# Designing a minibinder for an RNase H type-1 domain

How does a small helical protein grip a surface made mostly of charged and polar side chains, many of them on loops? Water already solvates such groups well, so a binder must repay the cost of burying them with good packing and well-placed polar partners.

The target posing this problem is an RNase H type-1 domain-containing protein from Ceratobasidiaceae, and the binder has 92 residues. All structures and binding outcomes here are computed predictions, not measurements.

Target sequence: MVVTRSQARAAREAELKSNPQLVGRSTSSQPLRPQVPERPRESTLCWVDASSTRIAILIGQDYLTFTLKKGWQTKKRDINWAETVAFELLAHVLSSRGQVGVVKVSSDSHTALRAVAGSKVRVREIIESTQRLNVVVKGSGFTLKGVKVPTKGNMADPFTRGKRVDGYQRMADAIVVPEALAPFVVVE

Starting binder: DYEDFDFAKYDAIYRKLKSIFDEFSEYLGLSYEETSEIFYALFDSDDPEAADAAFDALLESVRYYAKAENNEYMKSKAEEFSALYDEYLALQ

Here is the predicted structure of the unmutated complex.
Amino acid sequence: MVVTRSQARAAREAELKSNPQLVGRSTSSQPLRPQVPERPRESTLCWVDASSTRIAILIGQDYLTFTLKKGWQTKKRDINWAETVAFELLAHVLSSRGQVGVVKVSSDSHTALRAVAGSKVRVREIIESTQRLNVVVKGSGFTLKGVKVPTKGNMADPFTRGKRVDGYQRMADAIVVPEALAPFVVVE
Amino acid sequence: DYEDFDFAKYDAIYRKLKSIFDEFSEYLGLSYEETSEIFYALFDSDDPEAADAAFDALLESVRYYAKAENNEYMKSKAEEFSALYDEYLALQ
Repeated sequence: MVVTRSQARAAREAELKSNPQLVGRSTSSQPLRPQVPERPRESTLCWVDASSTRIAILIGQDYLTFTLKKGWQTKKRDINWAETVAFELLAHVLSSRGQVGVVKVSSDSHTALRAVAGSKVRVREIIESTQRLNVVVKGSGFTLKGVKVPTKGNMADPFTRGKRVDGYQRMADAIVVPEALAPFVVVE
Repeated sequence: DYEDFDFAKYDAIYRKLKSIFDEFSEYLGLSYEETSEIFYALFDSDDPEAADAAFDALLESVRYYAKAENNEYMKSKAEEFSALYDEYLALQ
């Protein structure tokens, strides 16, 4: 592990001593990163993404977008919340389709992936979104597994910008937007 | 929703930081768990001391390997990230 609290403390102390000792510790104690062969990118059934104006969910070649209403964003309810809500909205569609099994979902959001996995999150609105998500999942035959993808590789990104993508079609599914989300999102 | 808070500027800076951070994670070969913890310290914690420590350690690592490998792209990205992160903190 390159950066830990212990490593961060050591690096901070080394920086304060700005001398050959600092350089020697950084260069002599750190092994060069081994070149690891690139693995094929994992293909996932589902993708989610958000921009400041839209949330997008994908299941295979089917997409659905949601407008983020004017005034939705605050310093606490920000893009991270929108990316988490994308998982929540996706879960509703998967549930209505009777999806079963482990569903892999690609996202470029570290915060949303952390929240959906049940790891520590501080923002109340994100916690509440994952709680609603967990209720849907508990009542279903599927589980979600988040997969981190880089921002440039997120297949859902163009849809958050209102773009058409060849080979994709809008979902015909009827979506029930949770009451808690109604002030902020509108299905497109 | 305050007229004096520039959400567009905040969103643009944050998006760039996330993109560069992912490049650093790949460049350093960090595990998913390591990446998630560093990101949390930088962006999602309410702990300025942990954020500073994570920032310093991350940038030291990137600069070290970029220098050792003569990677001008990653050297430039390290400086870009540093400047953007200062700007991000100033918006907080």

Each candidate makes one change to the reference, the best design so far. Residues belong to the binder unless marked as the target's.

## Acidic contacts

Binder residue D11, in helix 1, hydrogen-bonds to target Q73. What does D11Q do?

Result: Predicted binding is greatly reduced, and no reliable complex emerges. Glutamine is longer and neutral, so the contact may depend on aspartate's reach, its charge or both.

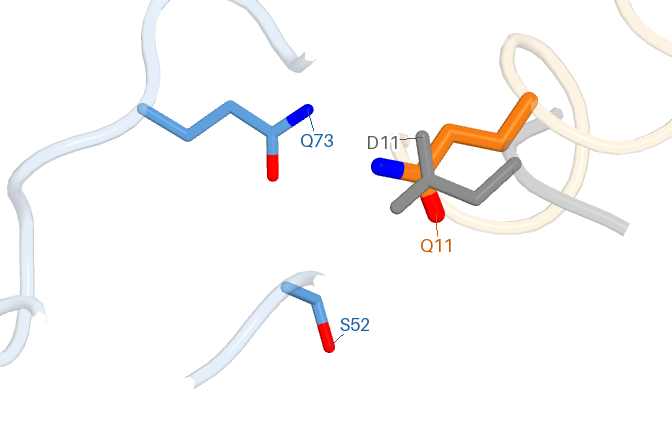
D11Q near target S52 and Q73, with the old side chain gray, the new one orange and target residues blue. Only one of the repeated predictions is pictured each time, with dashes for its possible hydrogen bonds; the text goes by what most predictions agree on, which may be fewer bonds.

Loop residue D46 rests against target R122 and forms a salt bridge with it. How does D46K fare?

Result: The candidate is predicted to bind far more weakly and cannot be placed with confidence. Lysine probably turns attraction to the arginine into repulsion.

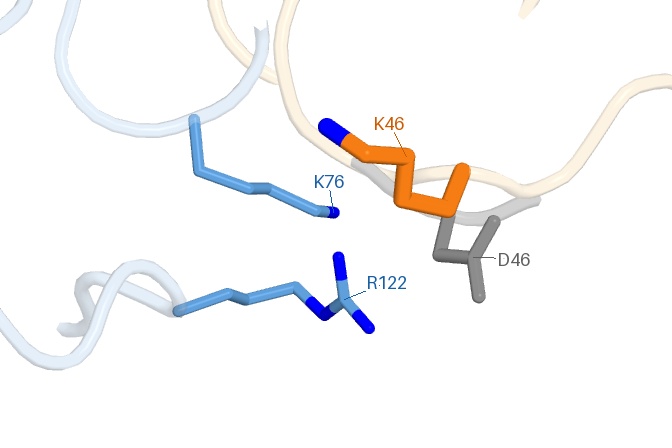
D46K overlaid on the earlier pose, with target K76 and R122.

## Helices 2 and 3

F39, in helix 2, lies against target H110. What follows when F39Y adds a hydroxyl?

Result: It underperforms badly in silico. Y39 still touches target H110 and hydrogen-bonds to target T111, while the binder shifts and gains contacts elsewhere. These gains do not explain the loss, though the longer side chain may force a poorer overall fit.

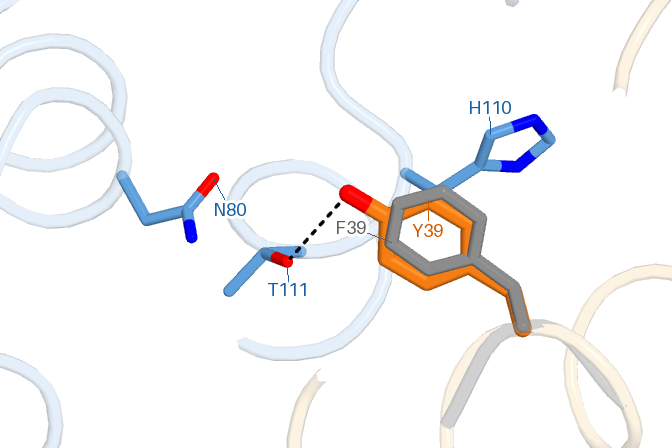
F39Y with target N80, H110 and T111.

A57, in helix 3, has no steady contact with the target. What is the effect of A57F?

Result: Predicted binding is reduced. The phenylalanine finds no lasting partner either, and the binder moves, so any cost of the added bulk is probably indirect.

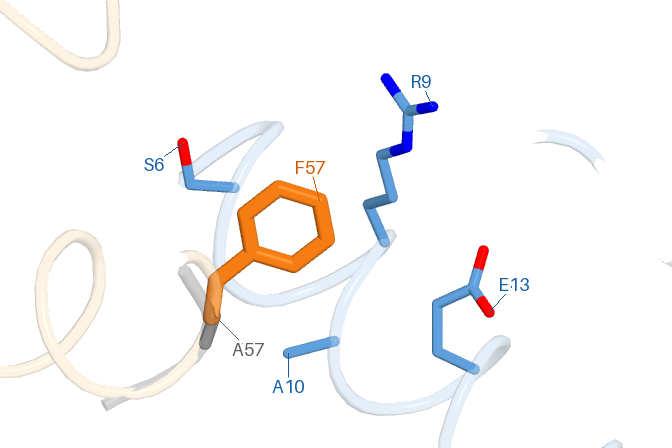
A57F with target S6, R9, A10 and E13.

## The N-terminal region and helix 2

Y2, in the opening loop, makes no lasting target contact. How does Y2D compare?

Result: Predicted binding is improved, and this candidate becomes the reference. In an adjusted pose, D2 lies against target T74 and K75 and hydrogen-bonds to the latter's backbone. A small polar residue seems to suit this spot better than a large ring.

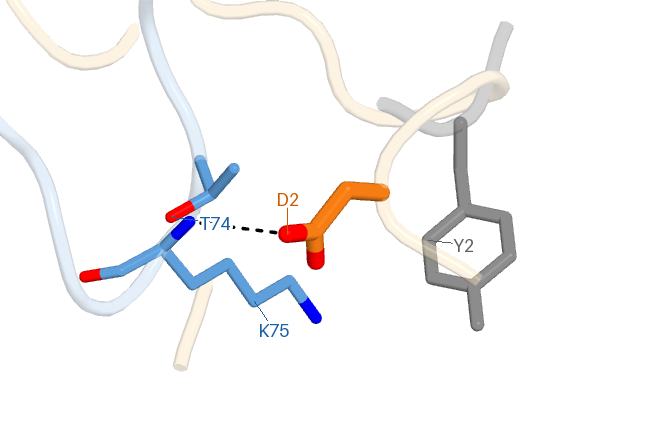
Y2D with target T74 and K75.

F39 still leans on target H110. What happens with F39H?

Result: The candidate outperforms the reference in silico and replaces it, carrying both Y2D and F39H forward. H39 keeps the contact with target H110 and adds a hydrogen bond to target R114, suggesting that a compact polar ring fits here.

As the binder resettles, K18 forms a salt bridge with target D108, and D22 moves its hydrogen bonding from target H110 to target T151. F21 loses target H110, and E37 loses a salt bridge to target R114. This wider rearrangement may also contribute.

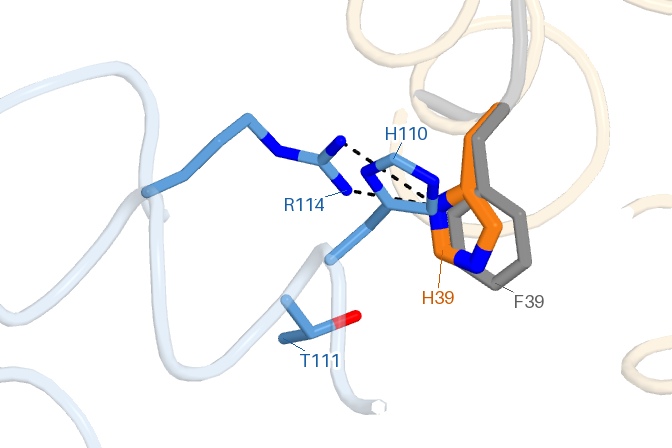
F39H with target H110, T111 and R114.

F7, in helix 1, packs against target Q73 and T74. What does F7D do?

Result: Predicted binding is sharply reduced, with no dependable pose. Aspartate probably cannot replace the broad surface that the ring offers this target loop.

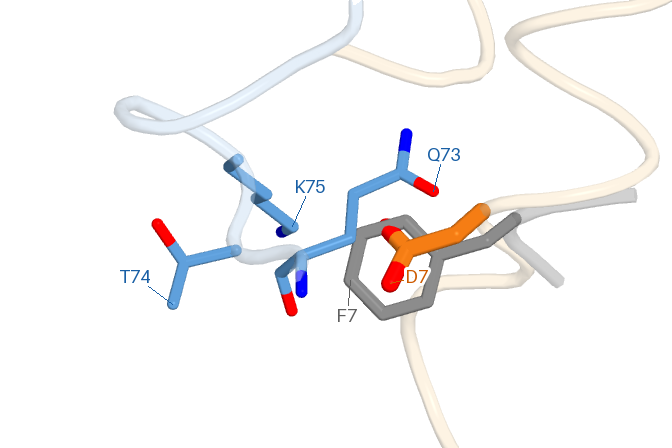
F7D overlaid on the earlier pose, with target Q73, T74 and K75.

## Around the rim

E69, in helix 3, lacks a steady partner on the target. Does shortening it through E69D matter?

Result: Predicted binding is essentially unchanged, and the reference stays. In a shifted pose, D69 forms a salt bridge with target R33 and L30 meets target L32. Such peripheral contacts apparently add little.

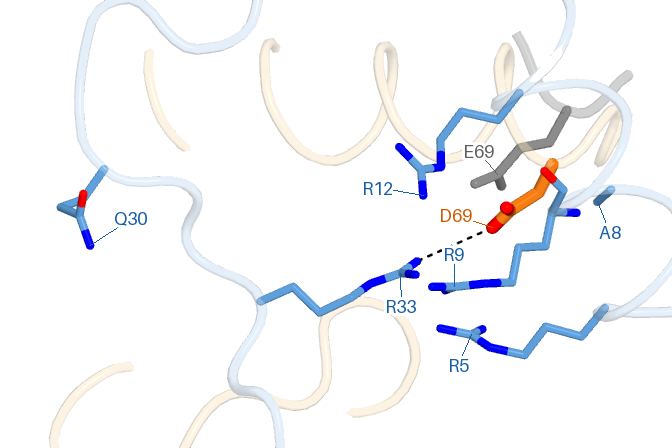
E69D with target R5, A8, R9, R12, Q30 and R33.

Y65, also in helix 3, touches target P31 and R33 in the starting design but has no steady contact in the reference. How does Y65F fare?

Result: It performs about equally in silico and is not kept. The binder shifts and F65 meets target R5 and S6. The hydroxyl appears dispensable.

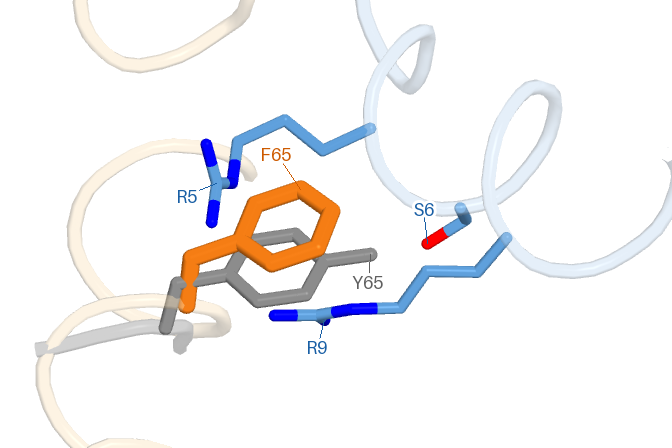
Y65F with target R5, S6 and R9.

E26, in helix 1, only grazes target Q35. What comes of the charge reversal E26K?

Result: The candidate is predicted to bind more weakly. K26 just brushes target E38, and F21 regains target H110 as the pose moves. The contacts offer no clear cause, though added positive charge may suit this basic target poorly.

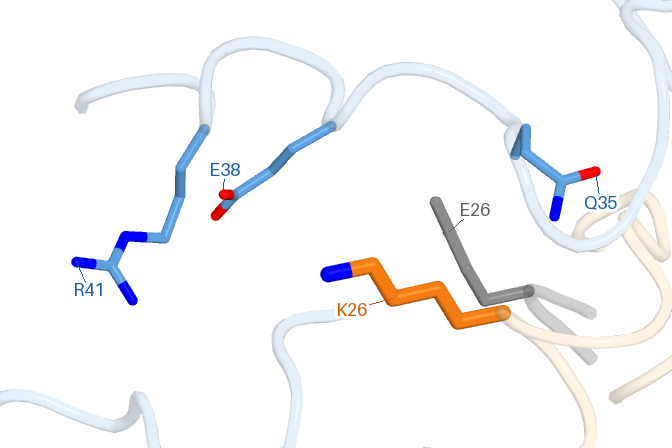
E26K with target Q35, E38 and R41.

Y73, in helix 4, has no persistent target contact. What does Y73E do?

Result: Predicted binding is about the same, so the reference stands. E73 also finds no partner, which may explain the tolerance, although a shift brings K77 near the like charge of target K152.

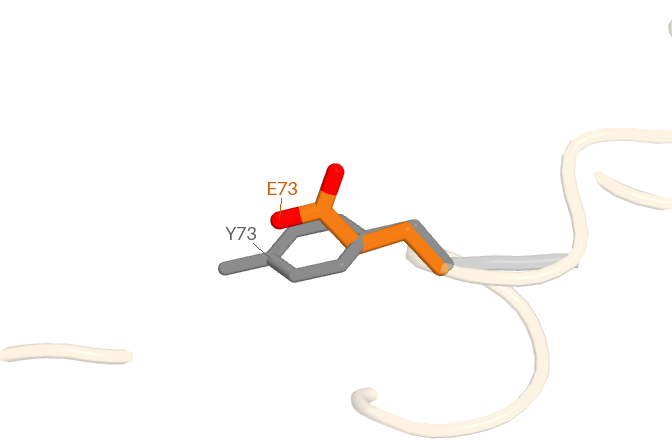
Y73E, with no target residue close enough to draw.

## Along the main binding face

F7 lies against target Q73 and T74. How does F7Y compare?

Result: The candidate roughly ties the reference in silico and is not adopted. With the pose adjusted, Y7 keeps both contacts and reaches target K75, hydrogen-bonding to its backbone. Taken with F7D, this suggests that the ring is what counts.

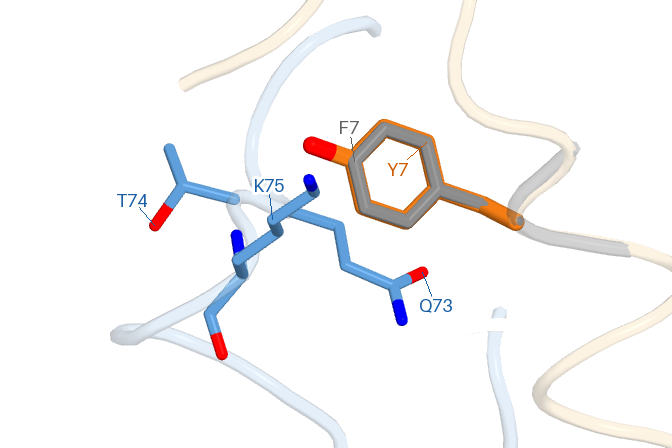
F7Y with target Q73, T74 and K75.

Away from this face, E69 remains without a steady partner. What follows from E69T?

Result: Predicted binding is effectively unchanged, and E69 is retained. The pose moves, but threonine makes no lasting contact. Neither length nor charge seems important here.

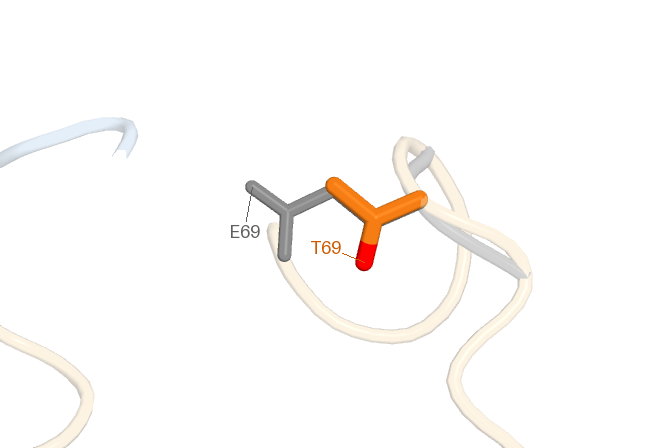
E69T, with no target residue close enough to draw.

D2 touches target T74 and hydrogen-bonds to the backbone of target K75. What is the effect of D2N?

Result: The candidate is predicted to bind about as tightly, and D2 stays. The binder shifts and N2 holds no steady contact. The earlier gain from Y2D may therefore owe more to replacing tyrosine than to aspartate's charge or hydrogen bond.

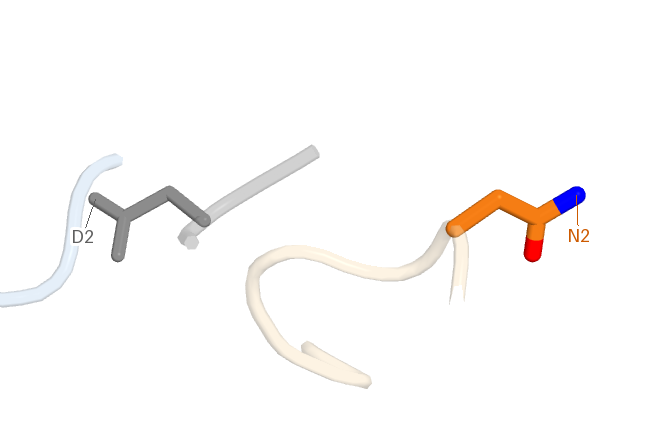
D2N, with no target residue close enough to draw.

H39 contacts target H110 and hydrogen-bonds to target R114. How does H39Y fare?

Result: Predicted binding is greatly reduced. Y39 keeps the packing but loses the hydrogen bond. In the altered pose, Y32 leaves target H110 and D44 loses its salt bridge to target R114. Tyrosine does poorly against both phenylalanine and histidine, which suggests it is too long for this position.

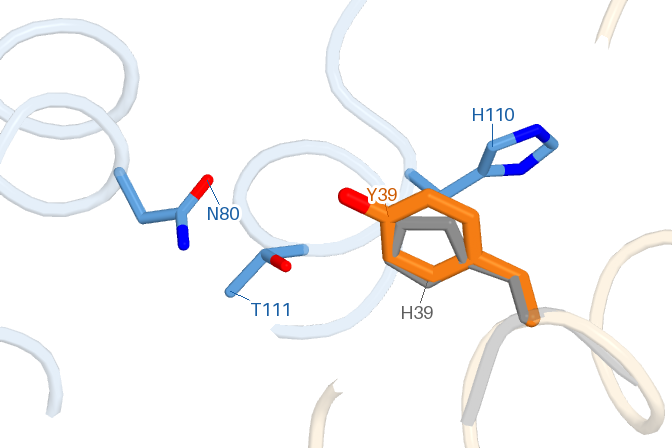
H39Y with target N80, H110 and T111.

K18, in helix 1, forms salt bridges with target E83 and D108. What happens with K18E?

Result: Predicted binding is nearly unchanged, and the reference remains. E18 only skims target H110. F21 and D22 return to that histidine, while Y32 leaves it and D22 releases target T151. The regained contacts may offset the losses, or the salt bridges may be worth little.

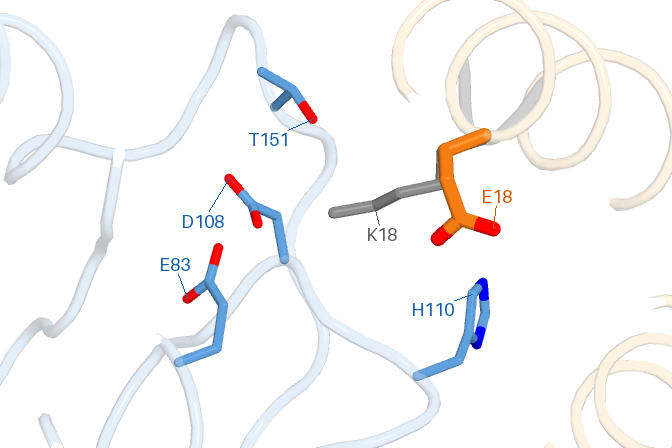
K18E with target E83, D108, H110 and T151.

## The whole interface

The best design overall carries Y2D and F39H. It is predicted to bind more tightly than the starting binder, and its interface is modelled with confidence.

Final binder: DDEDFDFAKYDAIYRKLKSIFDEFSEYLGLSYEETSEIHYALFDSDDPEAADAAFDALLESVRYYAKAENNEYMKSKAEEFSALYDEYLALQ

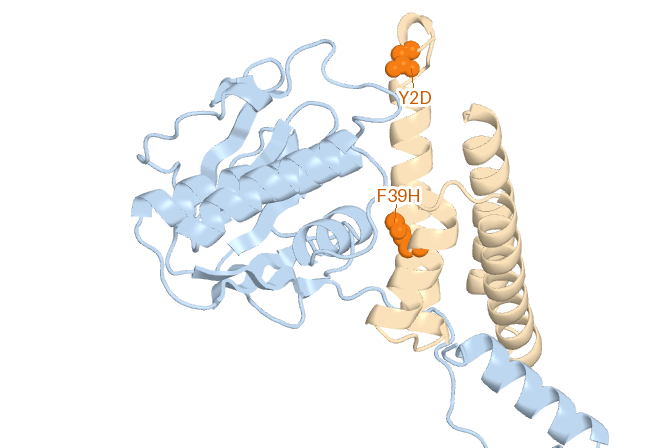
The final complex, with the target pale blue, the binder pale orange and the side chains changed by Y2D and F39H as orange spheres.

The predictions favor an interface carried by helices 1 and 2 and their neighboring loops. Against target Q73 to K75, they favor an aromatic ring at position 7, aspartate at 11 and a small polar residue at 2. Beside target H110 and R114, histidine is the best residue tried at 39, and target R122 is better matched by aspartate than by lysine at 46. F5, Y14, R15, D22, Y32, S36, Y40 and D44 also make modelled contacts, but no candidate tests them directly.

The predictions argue most strongly against tyrosine at 39, aspartate at 7, glutamine at 11 and lysine at 46, and less strongly against lysine at 26 and phenylalanine at 57. Positions 18, 65, 69 and 73 tolerate the changes tried. On this polar surface, an extra hydrogen bond or salt bridge does not by itself ensure tighter predicted binding.